The target was a nuclear transport factor 2 family protein from Pseudonocardia, possibly a single domain of the full protein.

Target sequence: MTMEIQQLMWVIEGLAEDFRTAVYVDRDLDRALALVTEDCEVRHVPAGTGADGRQALAHHLTGEVWPHLPDDLEFRRVTRTSDQRRVVAESAVTFTHDRELPWLLPGIAPTHRRVETTVVSVVTAKHRSRAGRTETWIRSHRSLWDHAGMLAAIGMPPAGIRTTQDLAV

Starting minibinder sequence: SLAEEIRSGQAFITAEQQKFQGELADLQSQLAANSDKKERKRLKTRIRIVKEKLAKLDQMMAEVNAFAAQ

The structures and all effects on binding described here were computational predictions, and none was measured experimentally.

The first variant changed binder arginine 46 to histidine and was predicted to be neutral relative to the parent, meaning the best design up to that point. In the binder's second helix, Arg46 had rested against target Thr21 and Val25 and formed a salt bridge with Asp26. Histidine kept the Thr21 contact and hydrogen bonded to Asp26, which may have compensated for the salt bridge. Binder Lys41 also lost its hydrogen bond to the backbone of target Asp71. The parent was retained.

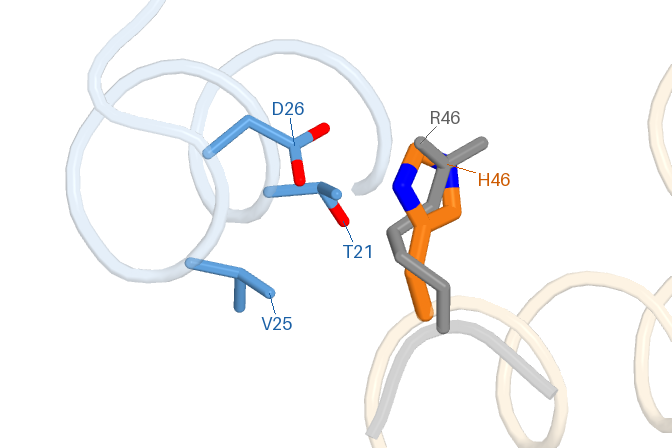
Arginine 46 to histidine beside target Thr21, Val25 and Asp26, with the old side chain in gray, the new one in orange and target residues in blue. Only one of the repeated predictions is pictured each time, with dashes for its possible hydrogen bonds; the discussion ignores those that don't recur across predictions.

Substitution of phenylalanine 12 to histidine, in the binder's first helix, was expected to reduce affinity. Phe12 had lain against target Gln7, Trp10 and Val11, and the variant could not be placed reliably on the target. Histidine is aromatic but smaller and more polar, so it probably suited this largely hydrophobic patch less well.

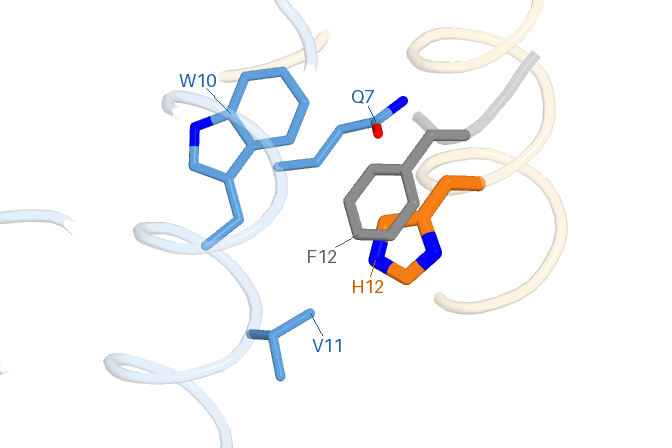
Phenylalanine 12 to histidine, with target Gln7, Trp10 and Val11.

Changing arginine 46 to glutamate was predicted to be tolerated, with no gain over the parent. Glu46 made no lasting contact with the target, as might be anticipated for an acid introduced near target Asp26, and the binder shifted. Binder Glu16, Phe20 and Lys53 gained contacts with target Trp10, while binder Glu5, Ser8 and Ile13 lost contacts with target Met3, Gln7 and Trp10, respectively. The rearrangement may have offset the missing salt bridge. The substitution was not kept.

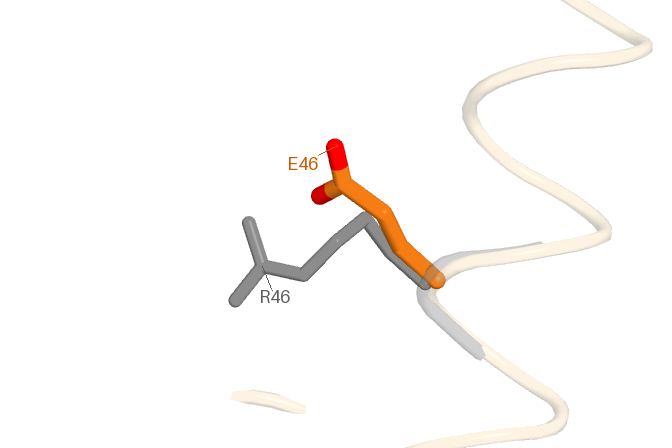
Arginine 46 to glutamate, with the old binder laid onto the new pose and no target residue near enough to be drawn.

The substitution of lysine 38 to alanine was predicted to be damaging. This second-helix lysine had only grazed target Asp71, yet without it no dependable binding pose emerged. Attraction between the opposite charges may have helped to orient the helix, although so marginal a contact did not fully explain the result.

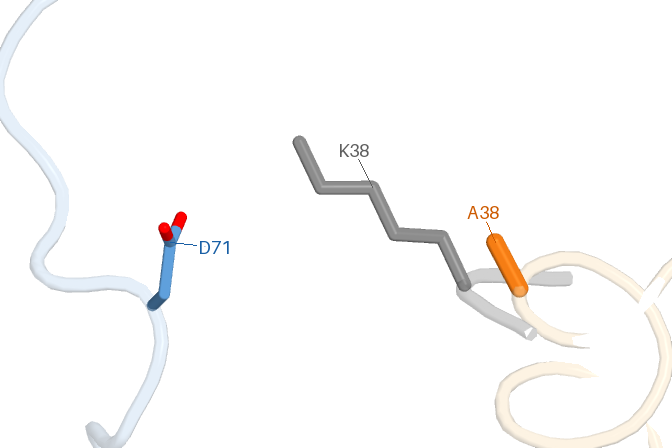
Lysine 38 to alanine, with target Asp71.

A variant combining glutamate 5 to glutamine with arginine 42 to proline was expected to reduce affinity. Binder Glu5 had touched target Met3 and hydrogen bonded to its backbone, while binder Arg42 had leaned on target Val25 and paired with Asp26. The variant's placement was uncertain. Proline would remove that salt bridge and could distort the second helix, but the effects of the two substitutions could not be separated.

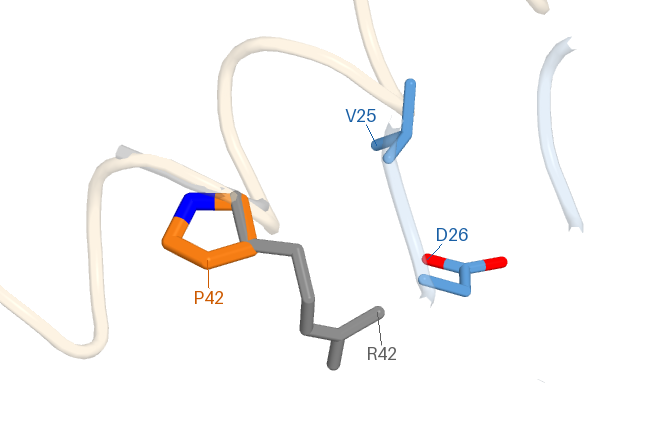
Arginine 42 to proline, with the variant laid onto the parent's pose beside target Val25 and Asp26.

On its own, lysine 53 to proline was predicted to be deleterious. Lys53 had formed a salt bridge from the middle of the binder's second helix to target Asp18, and the variant yielded no well-defined complex. Proline has neither a positive charge nor a backbone amide hydrogen, so it probably compromised both the ion pair and the helix carrying it.

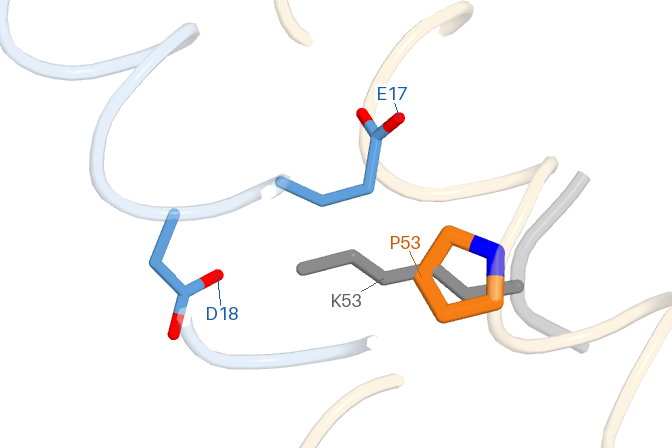
Lysine 53 to proline, with the variant laid onto the parent's pose beside target Glu17 and Asp18.

Reduced affinity was also expected when phenylalanine 12 was changed to threonine. No trustworthy pose was obtained. A short, polar, beta-branched side chain could hardly cover the surface that the phenyl ring had occupied on target Gln7, Trp10 and Val11. Together with the histidine variant, this suggested that position 12 needed a large hydrophobic group.

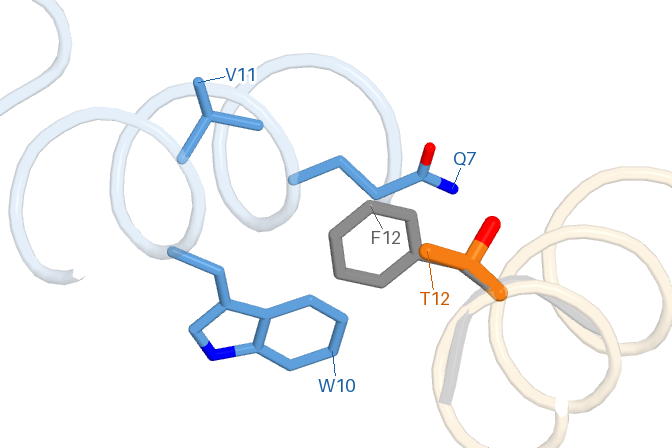
Phenylalanine 12 to threonine, with the variant laid onto the parent's pose beside target Gln7, Trp10 and Val11.

The paired substitutions of arginine 46 to isoleucine and lysine 53 to asparagine were predicted to be damaging. They removed the positive charges that had engaged target Asp26 and Asp18, and the binder no longer adopted a reliable position. Since Arg46 had been replaced twice without penalty, the loss of its charge alone was an unlikely explanation. The change at position 53, the shape of isoleucine or the combination could have been responsible.

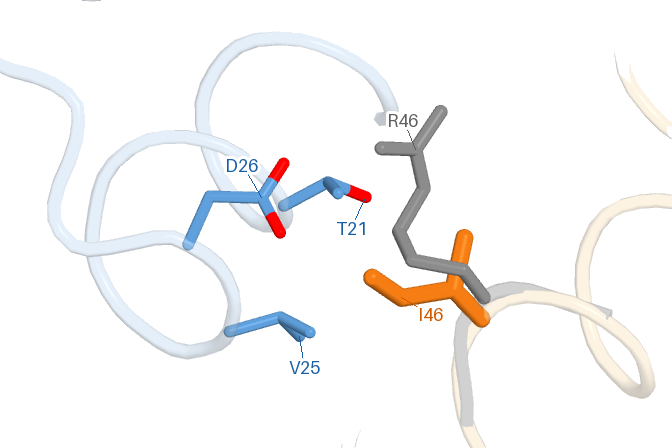
Arginine 46 to isoleucine, with the variant laid onto the parent's pose beside target Thr21, Val25 and Asp26.

Methionine 60 to isoleucine was predicted to be deleterious. Met60, toward the end of the binder's second helix, had packed against target Trp10, whereas the variant's binding mode remained unresolved. Both residues are hydrophobic, which pointed to shape as the difference: the long, flexible methionine may have fitted the indole ring in a way that a branched side chain could not.

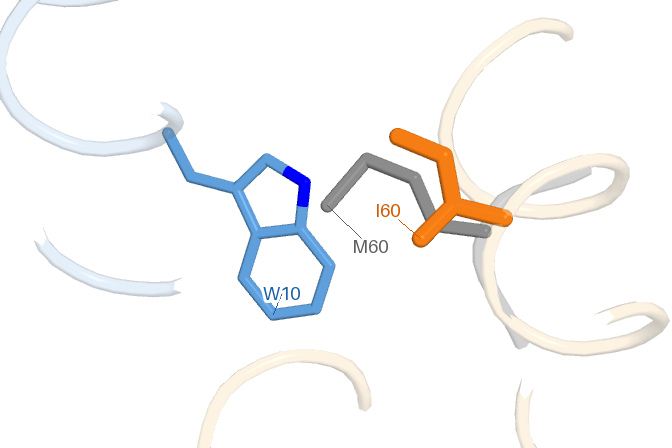
Methionine 60 to isoleucine, with the variant laid onto the parent's pose beside target Trp10.

Introducing threonine 45 to phenylalanine together with isoleucine 49 to lysine was expected to reduce affinity. On neighboring turns of the binder's second helix, Thr45 had sat against target Val25, and Ile49 had brushed Thr21 and Val25. The variant lacked a credible pose. A bulky ring might have crowded this surface, or a charge might have been poorly accommodated beside it, but neither was tested alone.

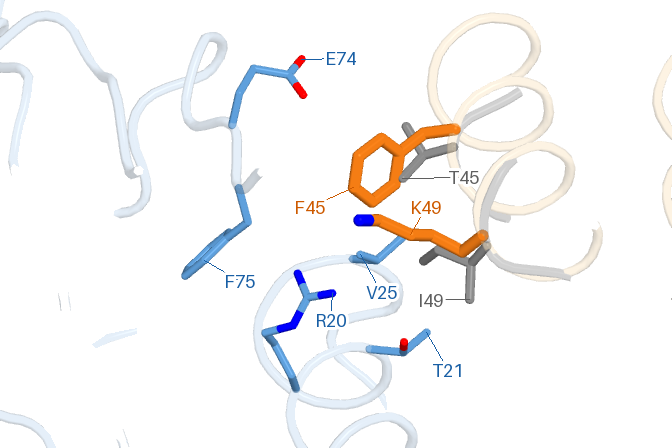
Threonine 45 to phenylalanine and isoleucine 49 to lysine, with the variant laid onto the parent's pose beside target Arg20, Thr21, Val25, Glu74 and Phe75.

The change of glutamate 5 to tyrosine was predicted to be neutral. Tyr5 preserved both interactions with target Met3, reached Thr2 and added a hydrogen bond to the backbone of Glu4. Binder Glu16 also engaged target Trp10. Against this, binder Ser8 and Ile13 lost their contacts with target Gln7 and Trp10, and binder Arg46 came close to the like charge of target Arg31. Gains and losses appeared to cancel, and the parent was kept.

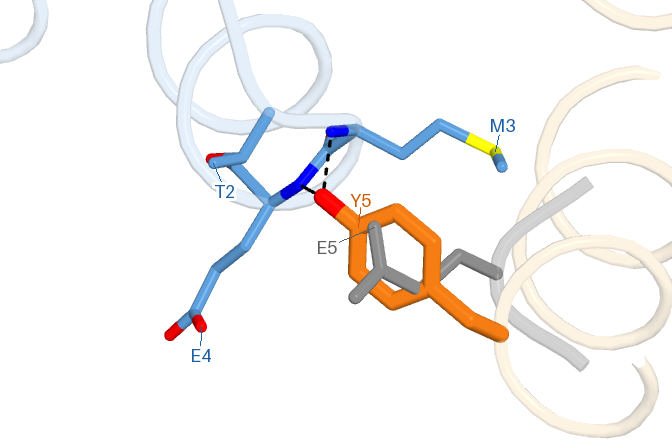
Glutamate 5 to tyrosine, with target Thr2, Met3 and Glu4.

Isoleucine 6 to histidine, combined with arginine 46 to phenylalanine, was predicted to be damaging. Binder Ile6 had been in slight contact with target Met3, and Arg46 had bridged to target Asp26. No convincing complex was modelled. The variant put a polar ring beside a hydrophobic residue and a nonpolar ring beside an acidic one, and either mismatch could have contributed.

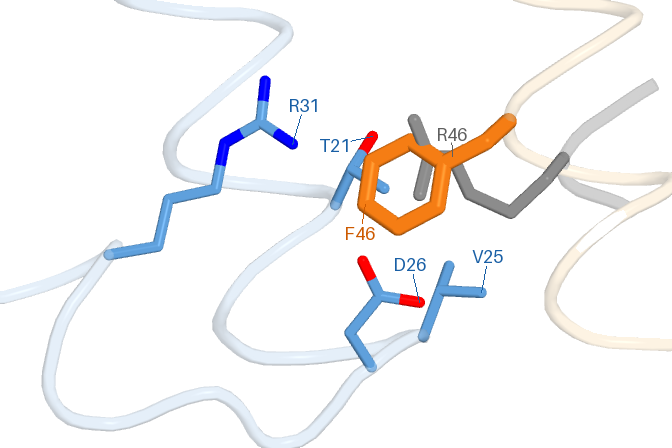
Arginine 46 to phenylalanine, with target Thr21, Val25, Asp26 and Arg31.

A variant carrying glycine 9 to tyrosine and glycine 22 to arginine, both in the first helix, was expected to enhance affinity greatly. Gly9, having no side chain, had only skimmed target Met3, Gln7 and Trp10, whereas Tyr9 packed against Met3, Gln6 and Gln7. Binder Ile6 settled onto target Met3, binder Glu16 hydrogen bonded to target Trp10, and binder Ile49 met target Glu17. In exchange, binder Glu5 lost its packing on target Met3, Ser8 its hydrogen bond to target Gln7, and Phe12 its contact with target Val11.

Position 22 had no persistent target contact before or after. The tyrosine, apparently filling vacant space, offered the more direct explanation, but replacing either glycine could also have stabilized the helix, so neither substitution could be credited alone. Both were carried forward in the new parent.

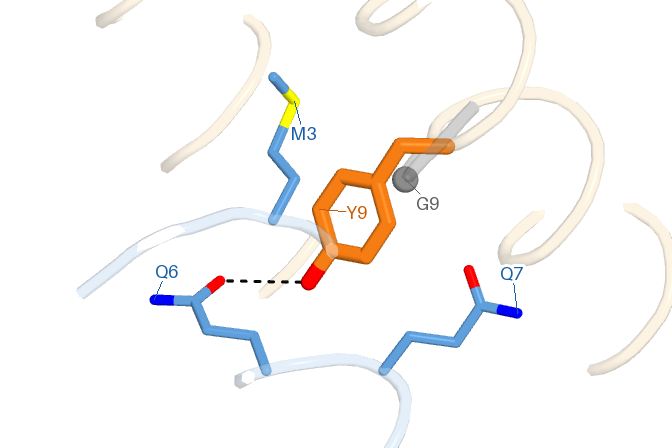
Glycine 9 to tyrosine, with target Met3, Gln6 and Gln7.

In this background, aspartate 36 to serine with glutamate 39 to aspartate was predicted to be tolerated, without improvement. Position 36 lay in the loop between the binder's helices and position 39 just beyond it, and neither engaged the target consistently in either design. Nearby binder Lys38 lost a salt bridge that it made with target Asp71 in the parent, at no evident cost. The substitutions were not adopted.

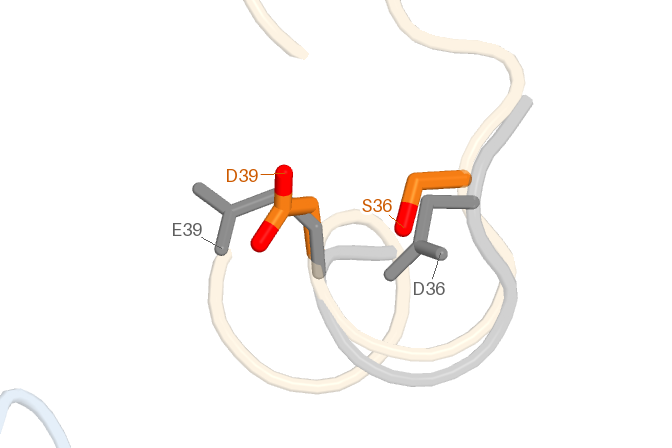
Aspartate 36 to serine and glutamate 39 to aspartate, with no target residue near enough to be drawn.

Methionine 60 to leucine together with valine 64 to methionine was predicted to be strongly deleterious. Binder Met60 had contacted target Trp10, and binder Val64 had lain at the fringe of target Met3. The variant could not be positioned with any certainty. As with isoleucine, a branched residue at position 60 may have fitted the tryptophan poorly, although the longer side chain at position 64 could equally have interfered.

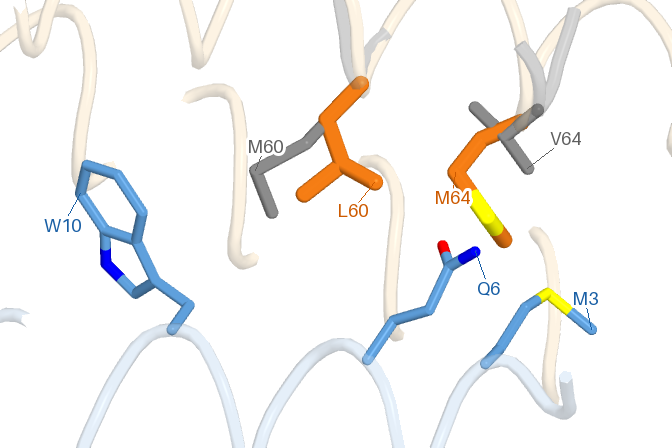
Methionine 60 to leucine and valine 64 to methionine, with the variant laid onto the parent's pose beside target Met3, Gln6 and Trp10.

The substitution of lysine 53 to arginine was predicted to be advantageous. In the parent, Lys53 had packed on target Trp10 and formed a salt bridge with Asp18. Arg53 kept the packing and gave up the salt bridge, hydrogen bonding instead to the backbone of Trp10. Its flat guanidinium group, a versatile hydrogen bond donor, probably suited the tryptophan's surroundings better. The earlier proline and asparagine variants were consistent with a preference for a long, basic residue here. This variant became the parent.

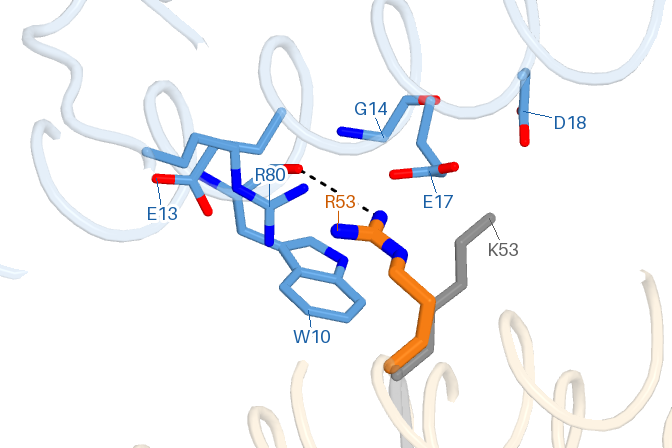
Lysine 53 to arginine, with target Trp10, Glu13, Gly14, Glu17, Asp18 and Arg80.

Changing phenylalanine 20 to leucine was expected to leave affinity essentially unchanged. Both side chains packed against target Trp10 from the binder's first helix, suggesting that a nonaromatic hydrophobic residue was sufficient here. Binder Arg46 again approached target Arg31, without a clear penalty. Phenylalanine was retained.

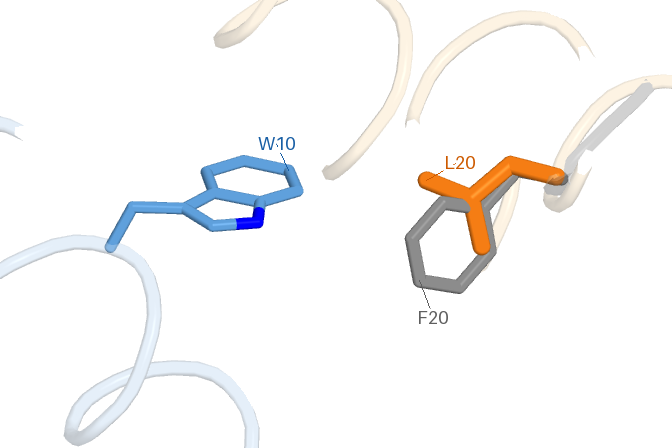
Phenylalanine 20 to leucine, with target Trp10.

The best design overall therefore carried glycine 9 to tyrosine, glycine 22 to arginine and lysine 53 to arginine. Its interface was modelled with confidence, and it was predicted to bind far better than the starting design.

Final sequence: SLAEEIRSYQAFITAEQQKFQRELADLQSQLAANSDKKERKRLKTRIRIVKERLAKLDQMMAEVNAFAAQ

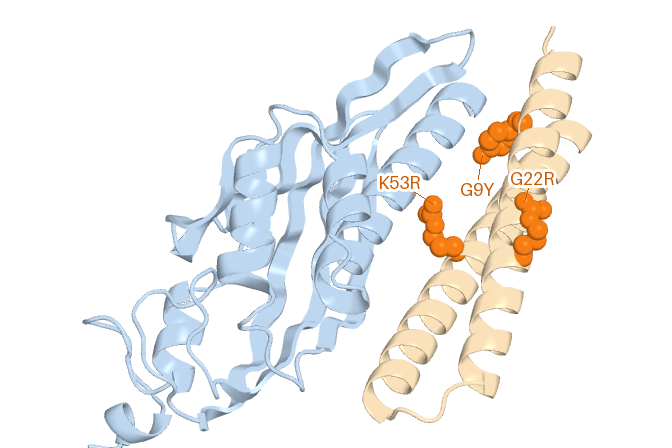
The final complex, with the target in pale blue, the binder in pale orange and the side chains that differ from the start as orange spheres.

Taken together, the predictions favored a binder that surrounded target Trp10 from both helices, using Phe12, Glu16 and Phe20 on the first and Arg53, Lys56, Leu57 and Met60 on the second. They preferred a large hydrophobic ring at position 12, arginine at 53 and flexible methionine at 60, while leucine could serve at 20. Target Met3, Gln6 and Gln7 were best covered by tyrosine at binder position 9, introduced alongside Arg22 and supported by Ile6. Further along the site, binder Arg42, Thr45 and Arg46 lay over target Val25, with the arginines pairing with Asp26, although position 46 also accepted histidine or glutamate. Binder Lys38 and Glu52 complemented the charges of target Asp71 and Arg77. The predictions disfavored smaller polar residues at position 12, branched residues at 60, alanine at 38 and proline within the second helix.